Fitting an antibody to an Acidisoma monooxygenase

The site considered here, on the antibiotic biosynthesis monooxygenase of Acidisoma, poses a problem of mixed chemistry. Acidic, basic and nonpolar side chains lie close together across a helix and neighbouring loops and strands, and a binder that covers them must compensate the polar groups for the water they lose. All structures and outcomes below are computational predictions, not laboratory measurements.

The target sequence is: MTKPIDILAVLPLRAGYENDIFAAAMRCALESRKEAGCLMYQPYRSQGDHPKLVFIERWHDESAIAFHENTPHFKAFIAFTEGKLANPPEILRLDEIA

The starting antibody Fv is: VH: EVQLVESGGGLVQPGGSLRLSCVASGFTVNDYDMNWVRQAPGKGLEWLSYIIGGSDRKYYADSVKGRFTISRDNAKNSMYLQMNSLRAEDTAVYYCVRRDVVELGGRDFHQFGSWGQGTLVTVSS VL: DIVMTQSPLSLPVTPGEPASISCRSSQSLKSRYGSFLDWYLQKPGQSPQLLIYLASKRYSGVPDRFSGSGSGTDFTLKISRVEAEDVGVYYCMQNLAPYTFGQGTRLEIK

Predicted structure:
Amino acid sequence: MTKPIDILAVLPLRAGYENDIFAAAMRCALESRKEAGCLMYQPYRSQGDHPKLVFIERWHDESAIAFHENTPHFKAFIAFTEGKLANPPEILRLDEIA
Amino acid sequence: EVQLVESGGGLVQPGGSLRLSCVASGFTVNDYDMNWVRQAPGKGLEWLSYIIGGSDRKYYADSVKGRFTISRDNAKNSMYLQMNSLRAEDTAVYYCVRRDVVELGGRDFHQFGSWGQGTLVTVSS
Amino acid sequence: DIVMTQSPLSLPVTPGEPASISCRSSQSLKSRYGSFLDWYLQKPGQSPQLLIYLASKRYSGVPDRFSGSGSGTDFTLKISRVEAEDVGVYYCMQNLAPYTFGQGTRLEIK
Repeated sequence: MTKPIDILAVLPLRAGYENDIFAAAMRCALESRKEAGCLMYQPYRSQGDHPKLVFIERWHDESAIAFHENTPHFKAFIAFTEGKLANPPEILRLDEIA
Repeated sequence: EVQLVESGGGLVQPGGSLRLSCVASGFTVNDYDMNWVRQAPGKGLEWLSYIIGGSDRKYYADSVKGRFTISRDNAKNSMYLQMNSLRAEDTAVYYCVRRDVVELGGRDFHQFGSWGQGTLVTVSS
Repeated sequence: DIVMTQSPLSLPVTPGEPASISCRSSQSLKSRYGSFLDWYLQKPGQSPQLLIYLASKRYSGVPDRFSGSGSGTDFTLKISRVEAEDVGVYYCMQNLAPYTFGQGTRLEIK
């Protein structure tokens, strides 16, 4: 049985780069949503004192994620974040609690 | 035992329509991604469409987008391909294919492991 | 779309000898879990059957004389000793949607 893969990606941001990073995240999201294996792709900004960029994503399967990571829009976003993160990203694969 | 049986192929004129059926046994069709793949006579394999297990999400190759519709009937454990505006280049054997799951290292990977015998569609004046 | 190119397209082989088939993709198929490249065999009059997945993993029931190798864009299927039952057309397929197949390699006993 095929089960979707849920991902939470948390990117802590260095101060001063928030607006640029959010714009880049939205450009990446618009292209990512066009991918056949992308079921959901939404960037968020965290509330509170410490800015974080958070992606909530749902992918059809492992091949969908592999395809995504090889796209020009994903690679462009990763390159754009260089030097702009406060800490390495945290990537969580999630199982739904039912 | 997993089985996929296609039917509904035949001779049709250009511009015509056909509906192909795939009856599944040995598994629940809604639990798997179901696909159509075709093979023109003497030619290679071409993936056409899938419908995602457990949802109504559907995807199509550019060659058939807008003309072909995949669907699933869970009560009959069946999948269908409605083919409209048929062209000579649609002449092929059409295969129903299940994406099988293989667990490796705690992760699931998916391959075209279960194929029907195919049904022939001929589009000719 | 990712274009898959196979060579040779026709492969006559003497029984008991090795065979090698190449497949190249127009884009990388690499991931952290391996390359998303599968090999299929279509025997005469039959539907395709899966041989190799993730470039190098043998599918259940596939004899160990079949092996796959390669990463990224260049892949090879090898048959260490060809048997009469190995006759058919071999296809590589990239397993990133939308899926695409190579043109096929017809293996024959000469």

Numbering is sequential along each chain, without an antibody numbering scheme. Initially, the heavy chain meets the target's N-terminus and the regions around A36 and H60, while the light chain lies along the target helix from E62 to N70. Each mutant is built on and compared with the current lead, the best design so far.

The first mutant carries heavy-chain D33S in CDR-H1, where the aspartate hydrogen bonds to target H60 and sits near the like charge of target D61. The replacement is expected to reduce affinity. No reliable binding arrangement emerges; serine may be too short to engage the histidine.

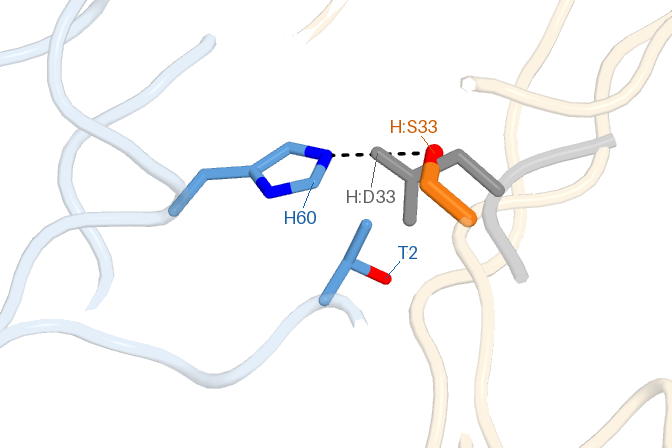
Heavy-chain D33S, with the old side chain in gray, the new one in orange and target T2 and H60 in blue. These views use one predicted model apiece and draw its polar contacts as dashes; some don't hold up in repeat predictions, and the text doesn't count them.

Light-chain N95Y alters a CDR-L3 residue whose backbone hydrogen bonds to target S63. It is predicted to be harmless but no improvement, so the starting design stays. Tyrosine only grazes that serine, and light-chain K30 loses its bond to target N70, losses perhaps offset by new packing between heavy-chain R107 and target E62.

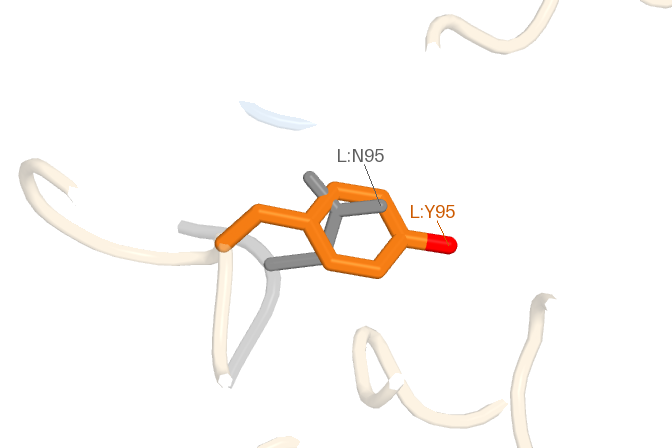
Light-chain N95Y, with no target residue near enough to be drawn.

In CDR-L1, light-chain Y33R removes a tyrosine that hydrogen bonds to target R93. This mutant is expected to enhance affinity and becomes the current lead. The arginine finds no stable partner, although heavy-chain Y32 gains a bond to the backbone of target M1 and heavy-chain R107 settles against target E62. Direct contacts at the replaced position do not explain the gain; longer-range attraction to the acidic helix is one possibility.

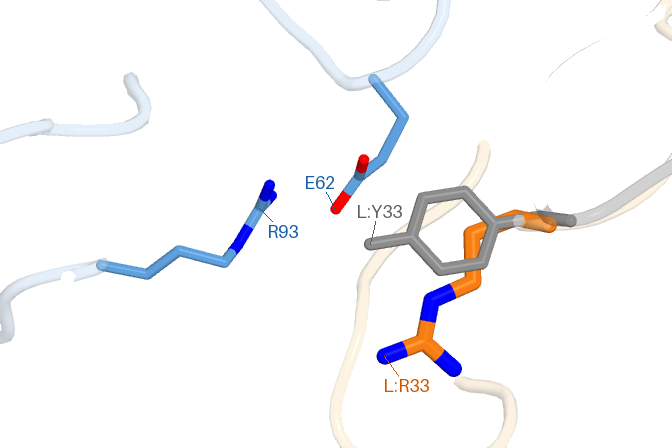
Light-chain Y33R with target E62 and R93.

Light-chain L96Y replaces a CDR-L3 leucine resting on target A66 and F67. Predicted to be helpful, it is carried forward. Tyrosine keeps that packing and adds hydrogen bonds to target N70 and the backbone of target A66, suggesting that it serves both the nonpolar face of the helix and its polar edge.

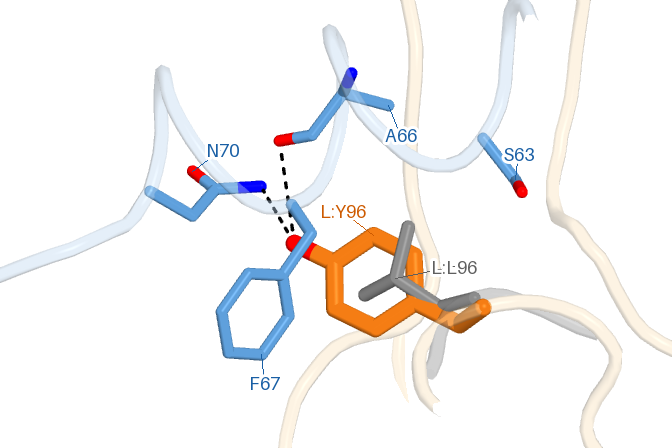
Light-chain L96Y beside target S63, A66, F67 and N70.

Heavy-chain D33Y returns to the aspartate that bonds to target H60. Affinity is expected to fall sharply, and the lead is unchanged. The ring spreads over target T2, K3, P4 and H60, with hydrogen bonds to T2 and the H60 backbone, while heavy-chain I52 loses its contact with that histidine. These plentiful contacts do not account for the result, though the ring may fit poorly among its present neighbours.

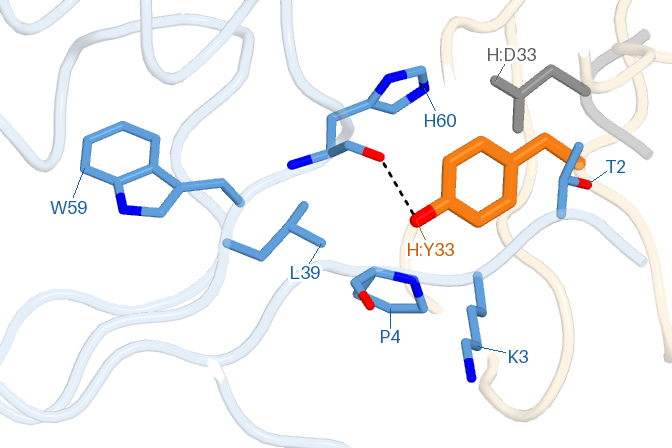
Heavy-chain D33Y among target T2, K3, P4, L39, W59 and H60.

The next mutant combines heavy-chain Y59Q in CDR-H2 with light-chain A97L in CDR-L3. The tyrosine lies against target A36 and bonds to its backbone, and the alanine touches target F67. Together the replacements are expected to enhance affinity, and both enter the lead. Glutamine preserves the tyrosine's contacts, while leucine reaches target A36 and H60. Better filling of that space is a plausible cause, but this comparison cannot divide the credit.

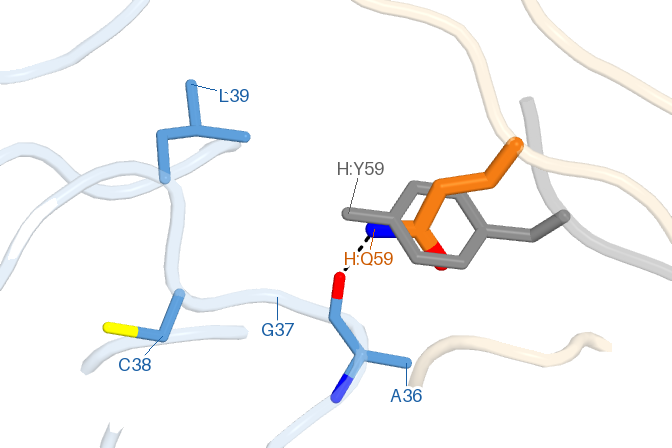
Heavy-chain Y59Q with target A36, G37, C38 and L39.

Heavy-chain I52F enlarges a CDR-H2 side chain that contacts target P4 and H60. Predicted affinity is about the same, so isoleucine remains. Phenylalanine also reaches target T2 and K3, but heavy-chain Y32 and D33 give up contacts with T2, and light-chain L97 leaves target H60. The ring appears to gain only what its neighbours surrender.

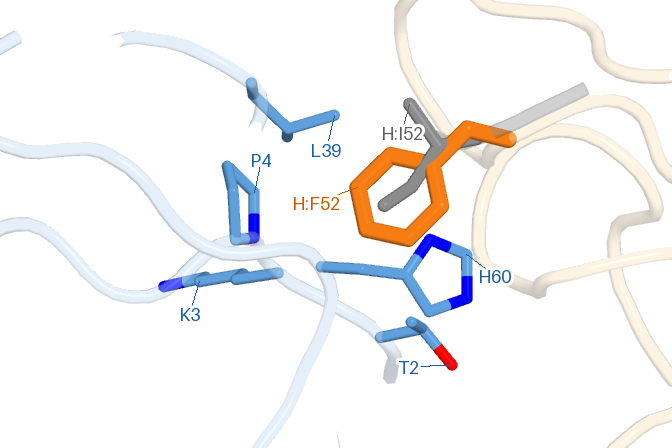
Heavy-chain I52F near target T2, K3, P4, L39 and H60.

Heavy-chain D33Y is now made in the current lead, where the aspartate bonds to target H60 and, through its backbone, to target T2. Here it is predicted to be helpful and is retained. Tyrosine lies against both residues and bonds to the histidine's backbone; light-chain Y99 gains a bond to target H60, and heavy-chain D31 another to target T2. Only heavy-chain Y59Q and light-chain A97L separate this mutant from the earlier attempt, so that pair probably lets the ring seat differently.

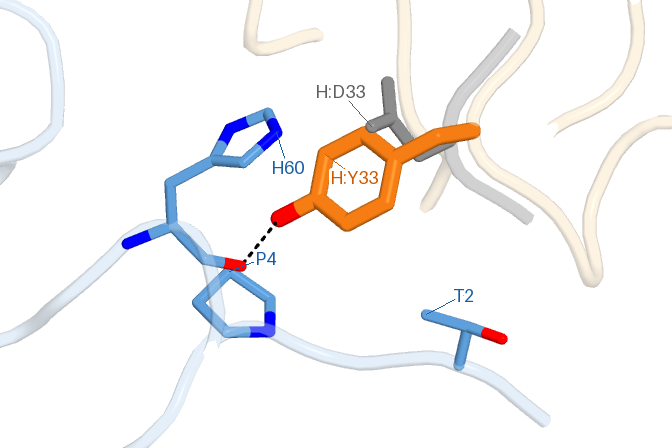
Heavy-chain D33Y with target T2, P4 and H60.

Light-chain Y96D exchanges the tyrosine, now resting on target S63, A66 and F67, for aspartate. The replacement is predicted to be very harmful and is discarded. The antibody can no longer be placed with confidence, plausibly because a carboxylate is costly to bury on a nonpolar patch near target D61.

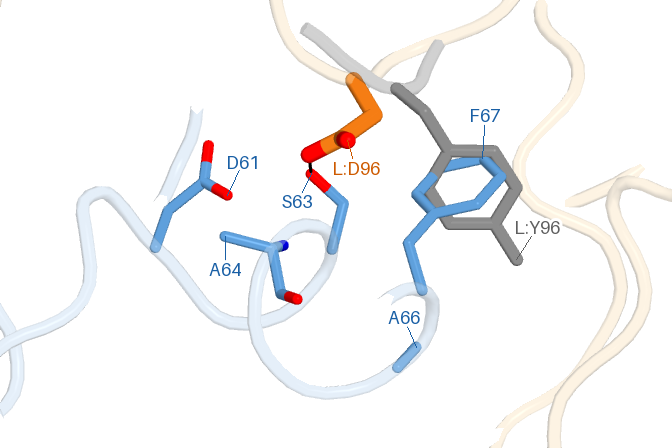
Light-chain Y96D with target D61, S63, A64, A66 and F67.

In CDR-H3, heavy-chain R99T shortens an arginine that at this stage only brushes target D61. Little change in affinity is expected, and the lead stands. Threonine touches target T2, and heavy-chain Y32 regains the target's N-terminus, but the newly acquired bonds of heavy-chain D31 and light-chain Y99 disappear. The exchanges seem to cancel.

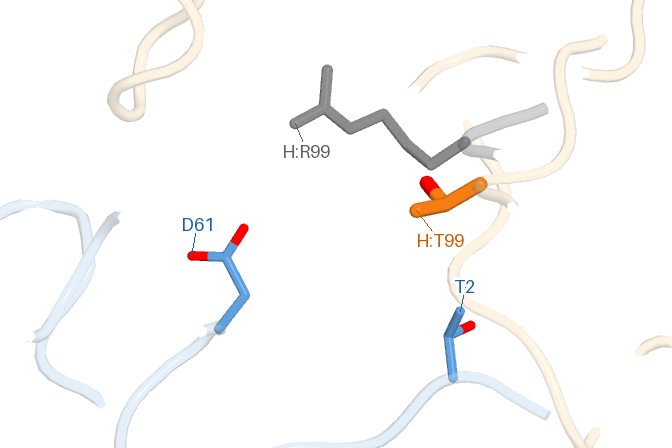
Heavy-chain R99T beside target T2 and D61.

Light-chain Y96N puts an amide in place of the ring covering target S63, A66 and F67. This is predicted to be harmless, without enough benefit to be kept. Asparagine contacts target S63 and F67 and hydrogen bonds to S63 and the A64 backbone. Since it resembles aspartate in size, charge is the likelier source of the aspartate's penalty.

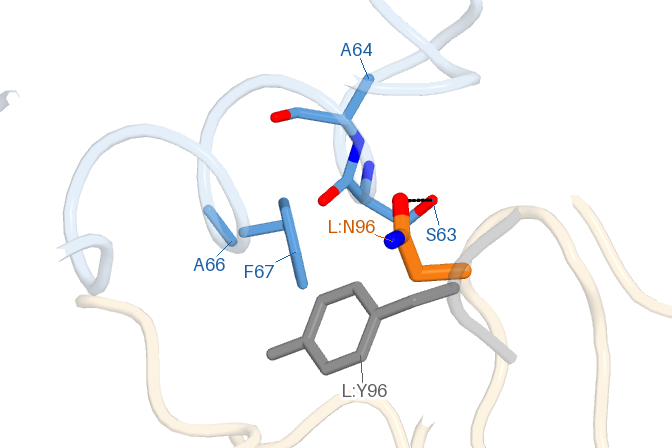
Light-chain Y96N with target S63, A64, A66 and F67.

Heavy-chain N30G and H110K arrive together. The CDR-H1 asparagine has marginal contact with target M1, and the CDR-H3 histidine sits against target T2 and D61. The pair is expected to reduce affinity, and neither is retained. Glycine makes no lasting contact, while lysine keeps the histidine's partners. The contacts leave the loss unexplained, and either replacement could be responsible.

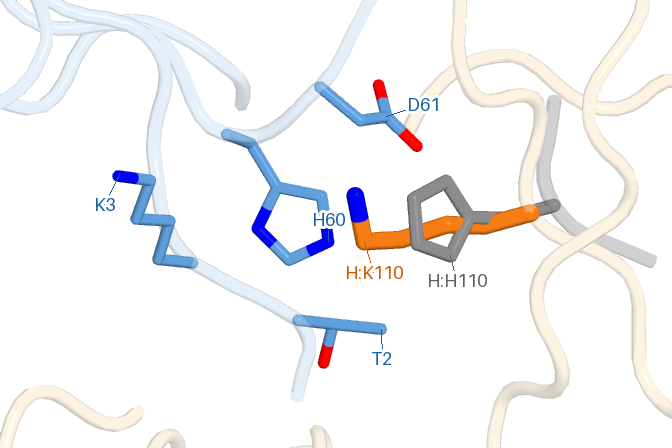
Heavy-chain H110K near target T2, K3, H60 and D61.

Light-chain Y96M substitutes a flexible thioether for the tyrosine on target S63, A66 and F67. It is expected to enhance affinity and joins the lead. Methionine covers the same residues, while light-chain I2 reaches target F67, light-chain S28 bonds to target N70 and light-chain F36 meets target E62. A pliable side chain may let these neighbours settle closer, outweighing losses that include the salt bridge from light-chain R32 to target E69.

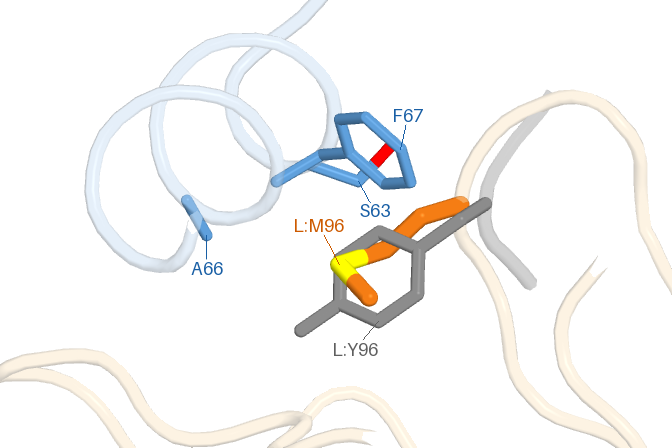
Light-chain Y96M beside target S63, A66 and F67.

Light-chain N95K introduces a charge where the asparagine's backbone bonds to target S63. A large reduction in affinity is predicted, so asparagine stays. No dependable model of the complex results. Because bulky tyrosine is tolerated in the starting design, the charge may matter more than the length.

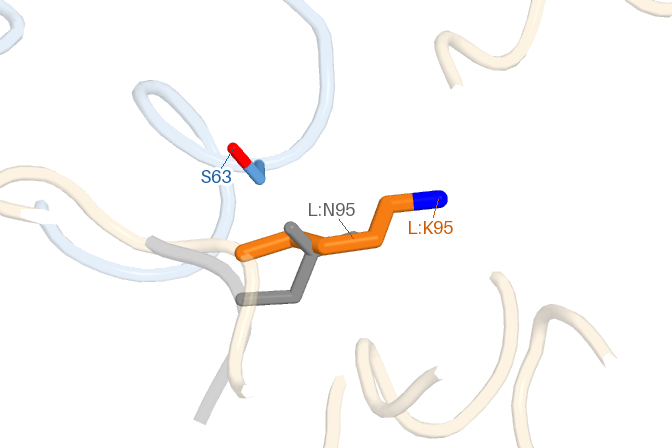
Light-chain N95K with target S63.

Light-chain L97A restores the original alanine, removing the leucine that contacts target A36 and H60. The reversion is predicted to be severely harmful and is not adopted. The binding geometry becomes uncertain. With this position isolated, the leucine emerges as important to the current lead, probably by filling space between those target loops.

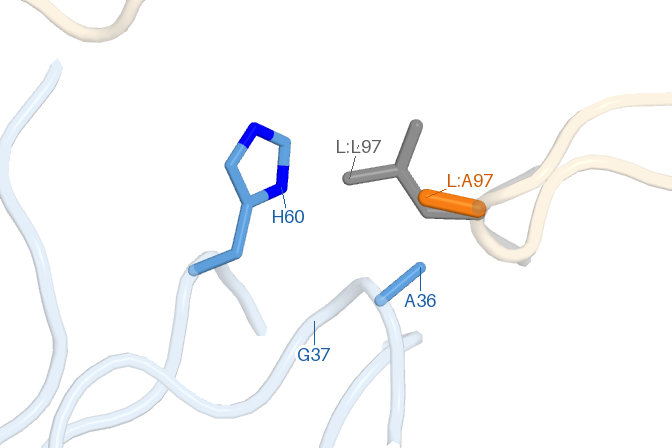
Light-chain L97A near target A36, G37 and H60.

Heavy-chain Y33D is paired with heavy-chain D108T. The tyrosine covers target T2 and H60, whereas the CDR-H3 aspartate scarcely reaches target E62. This mutant is expected to reduce affinity and is set aside. The restored aspartate offers only a hydrogen bond to target H60, and threonine remains peripheral. Lost ring packing is a reasonable explanation, although the effects are not separated.

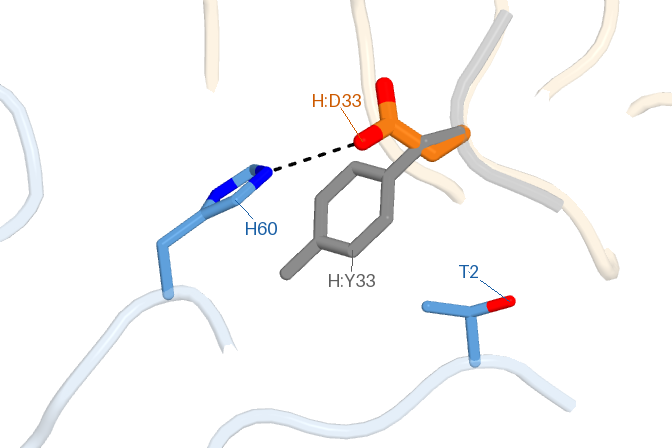
Heavy-chain Y33D with target T2 and H60.

Heavy-chain R107L removes a CDR-H3 arginine that forms a salt bridge with target E62 but also lies against the like-charged target R93. The replacement is predicted to be neutral, leaving the lead as it is. Leucine keeps only the packing with E62, so attraction and repulsion may be lost in similar measure.

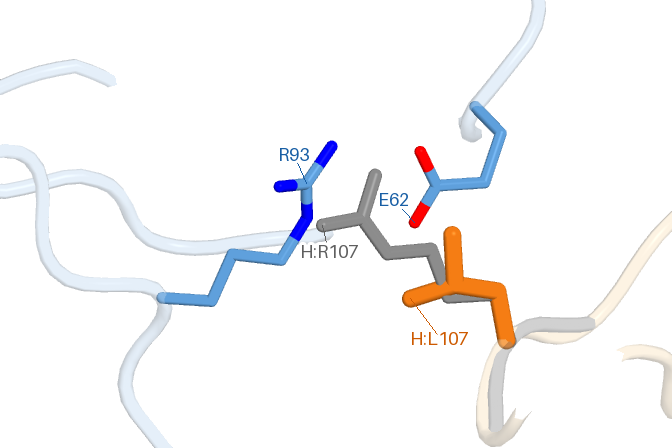
Heavy-chain R107L beside target E62 and R93.

The best design overall carries heavy-chain D33Y and Y59Q with light-chain Y33R, L96M and A97L. Its interface is modelled with confidence, and it is predicted to bind far better than the start.

Its sequence is: VH: EVQLVESGGGLVQPGGSLRLSCVASGFTVNDYYMNWVRQAPGKGLEWLSYIIGGSDRKQYADSVKGRFTISRDNAKNSMYLQMNSLRAEDTAVYYCVRRDVVELGGRDFHQFGSWGQGTLVTVSS VL: DIVMTQSPLSLPVTPGEPASISCRSSQSLKSRRGSFLDWYLQKPGQSPQLLIYLASKRYSGVPDRFSGSGSGTDFTLKISRVEAEDVGVYYCMQNMLPYTFGQGTRLEIK

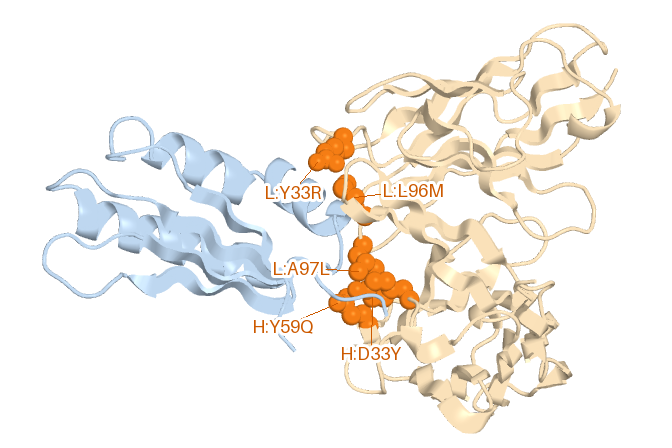
The whole final complex, with the target pale blue, the binder pale orange and side chains that differ from the start as orange spheres.

The predictions favor a binder that uses CDR-L3 to cover both the target helix and the adjoining loops. Light-chain position 96 does best with methionine against target S63, A66 and F67, although uncharged tyrosine and asparagine are accommodated. Light-chain position 97 calls for leucine's nonpolar reach to target A36 and H60. Once that leucine and heavy-chain Q59 are present, tyrosine is preferred at heavy-chain position 33, over target T2 and H60. Arginine is favored at light-chain position 33 despite lacking a fixed partner, while heavy-chain R99 and R107 pair with target D61 and E62 but appear individually replaceable.

The changes to avoid, by the same predictions, are aspartate at light-chain position 96, lysine at light-chain position 95, a return to alanine at light-chain position 97, serine at heavy-chain position 33, and heavy-chain N30G with H110K. Extra contacts alone do not ensure higher predicted affinity, and a large side chain seems to help only when its neighbours can accommodate it.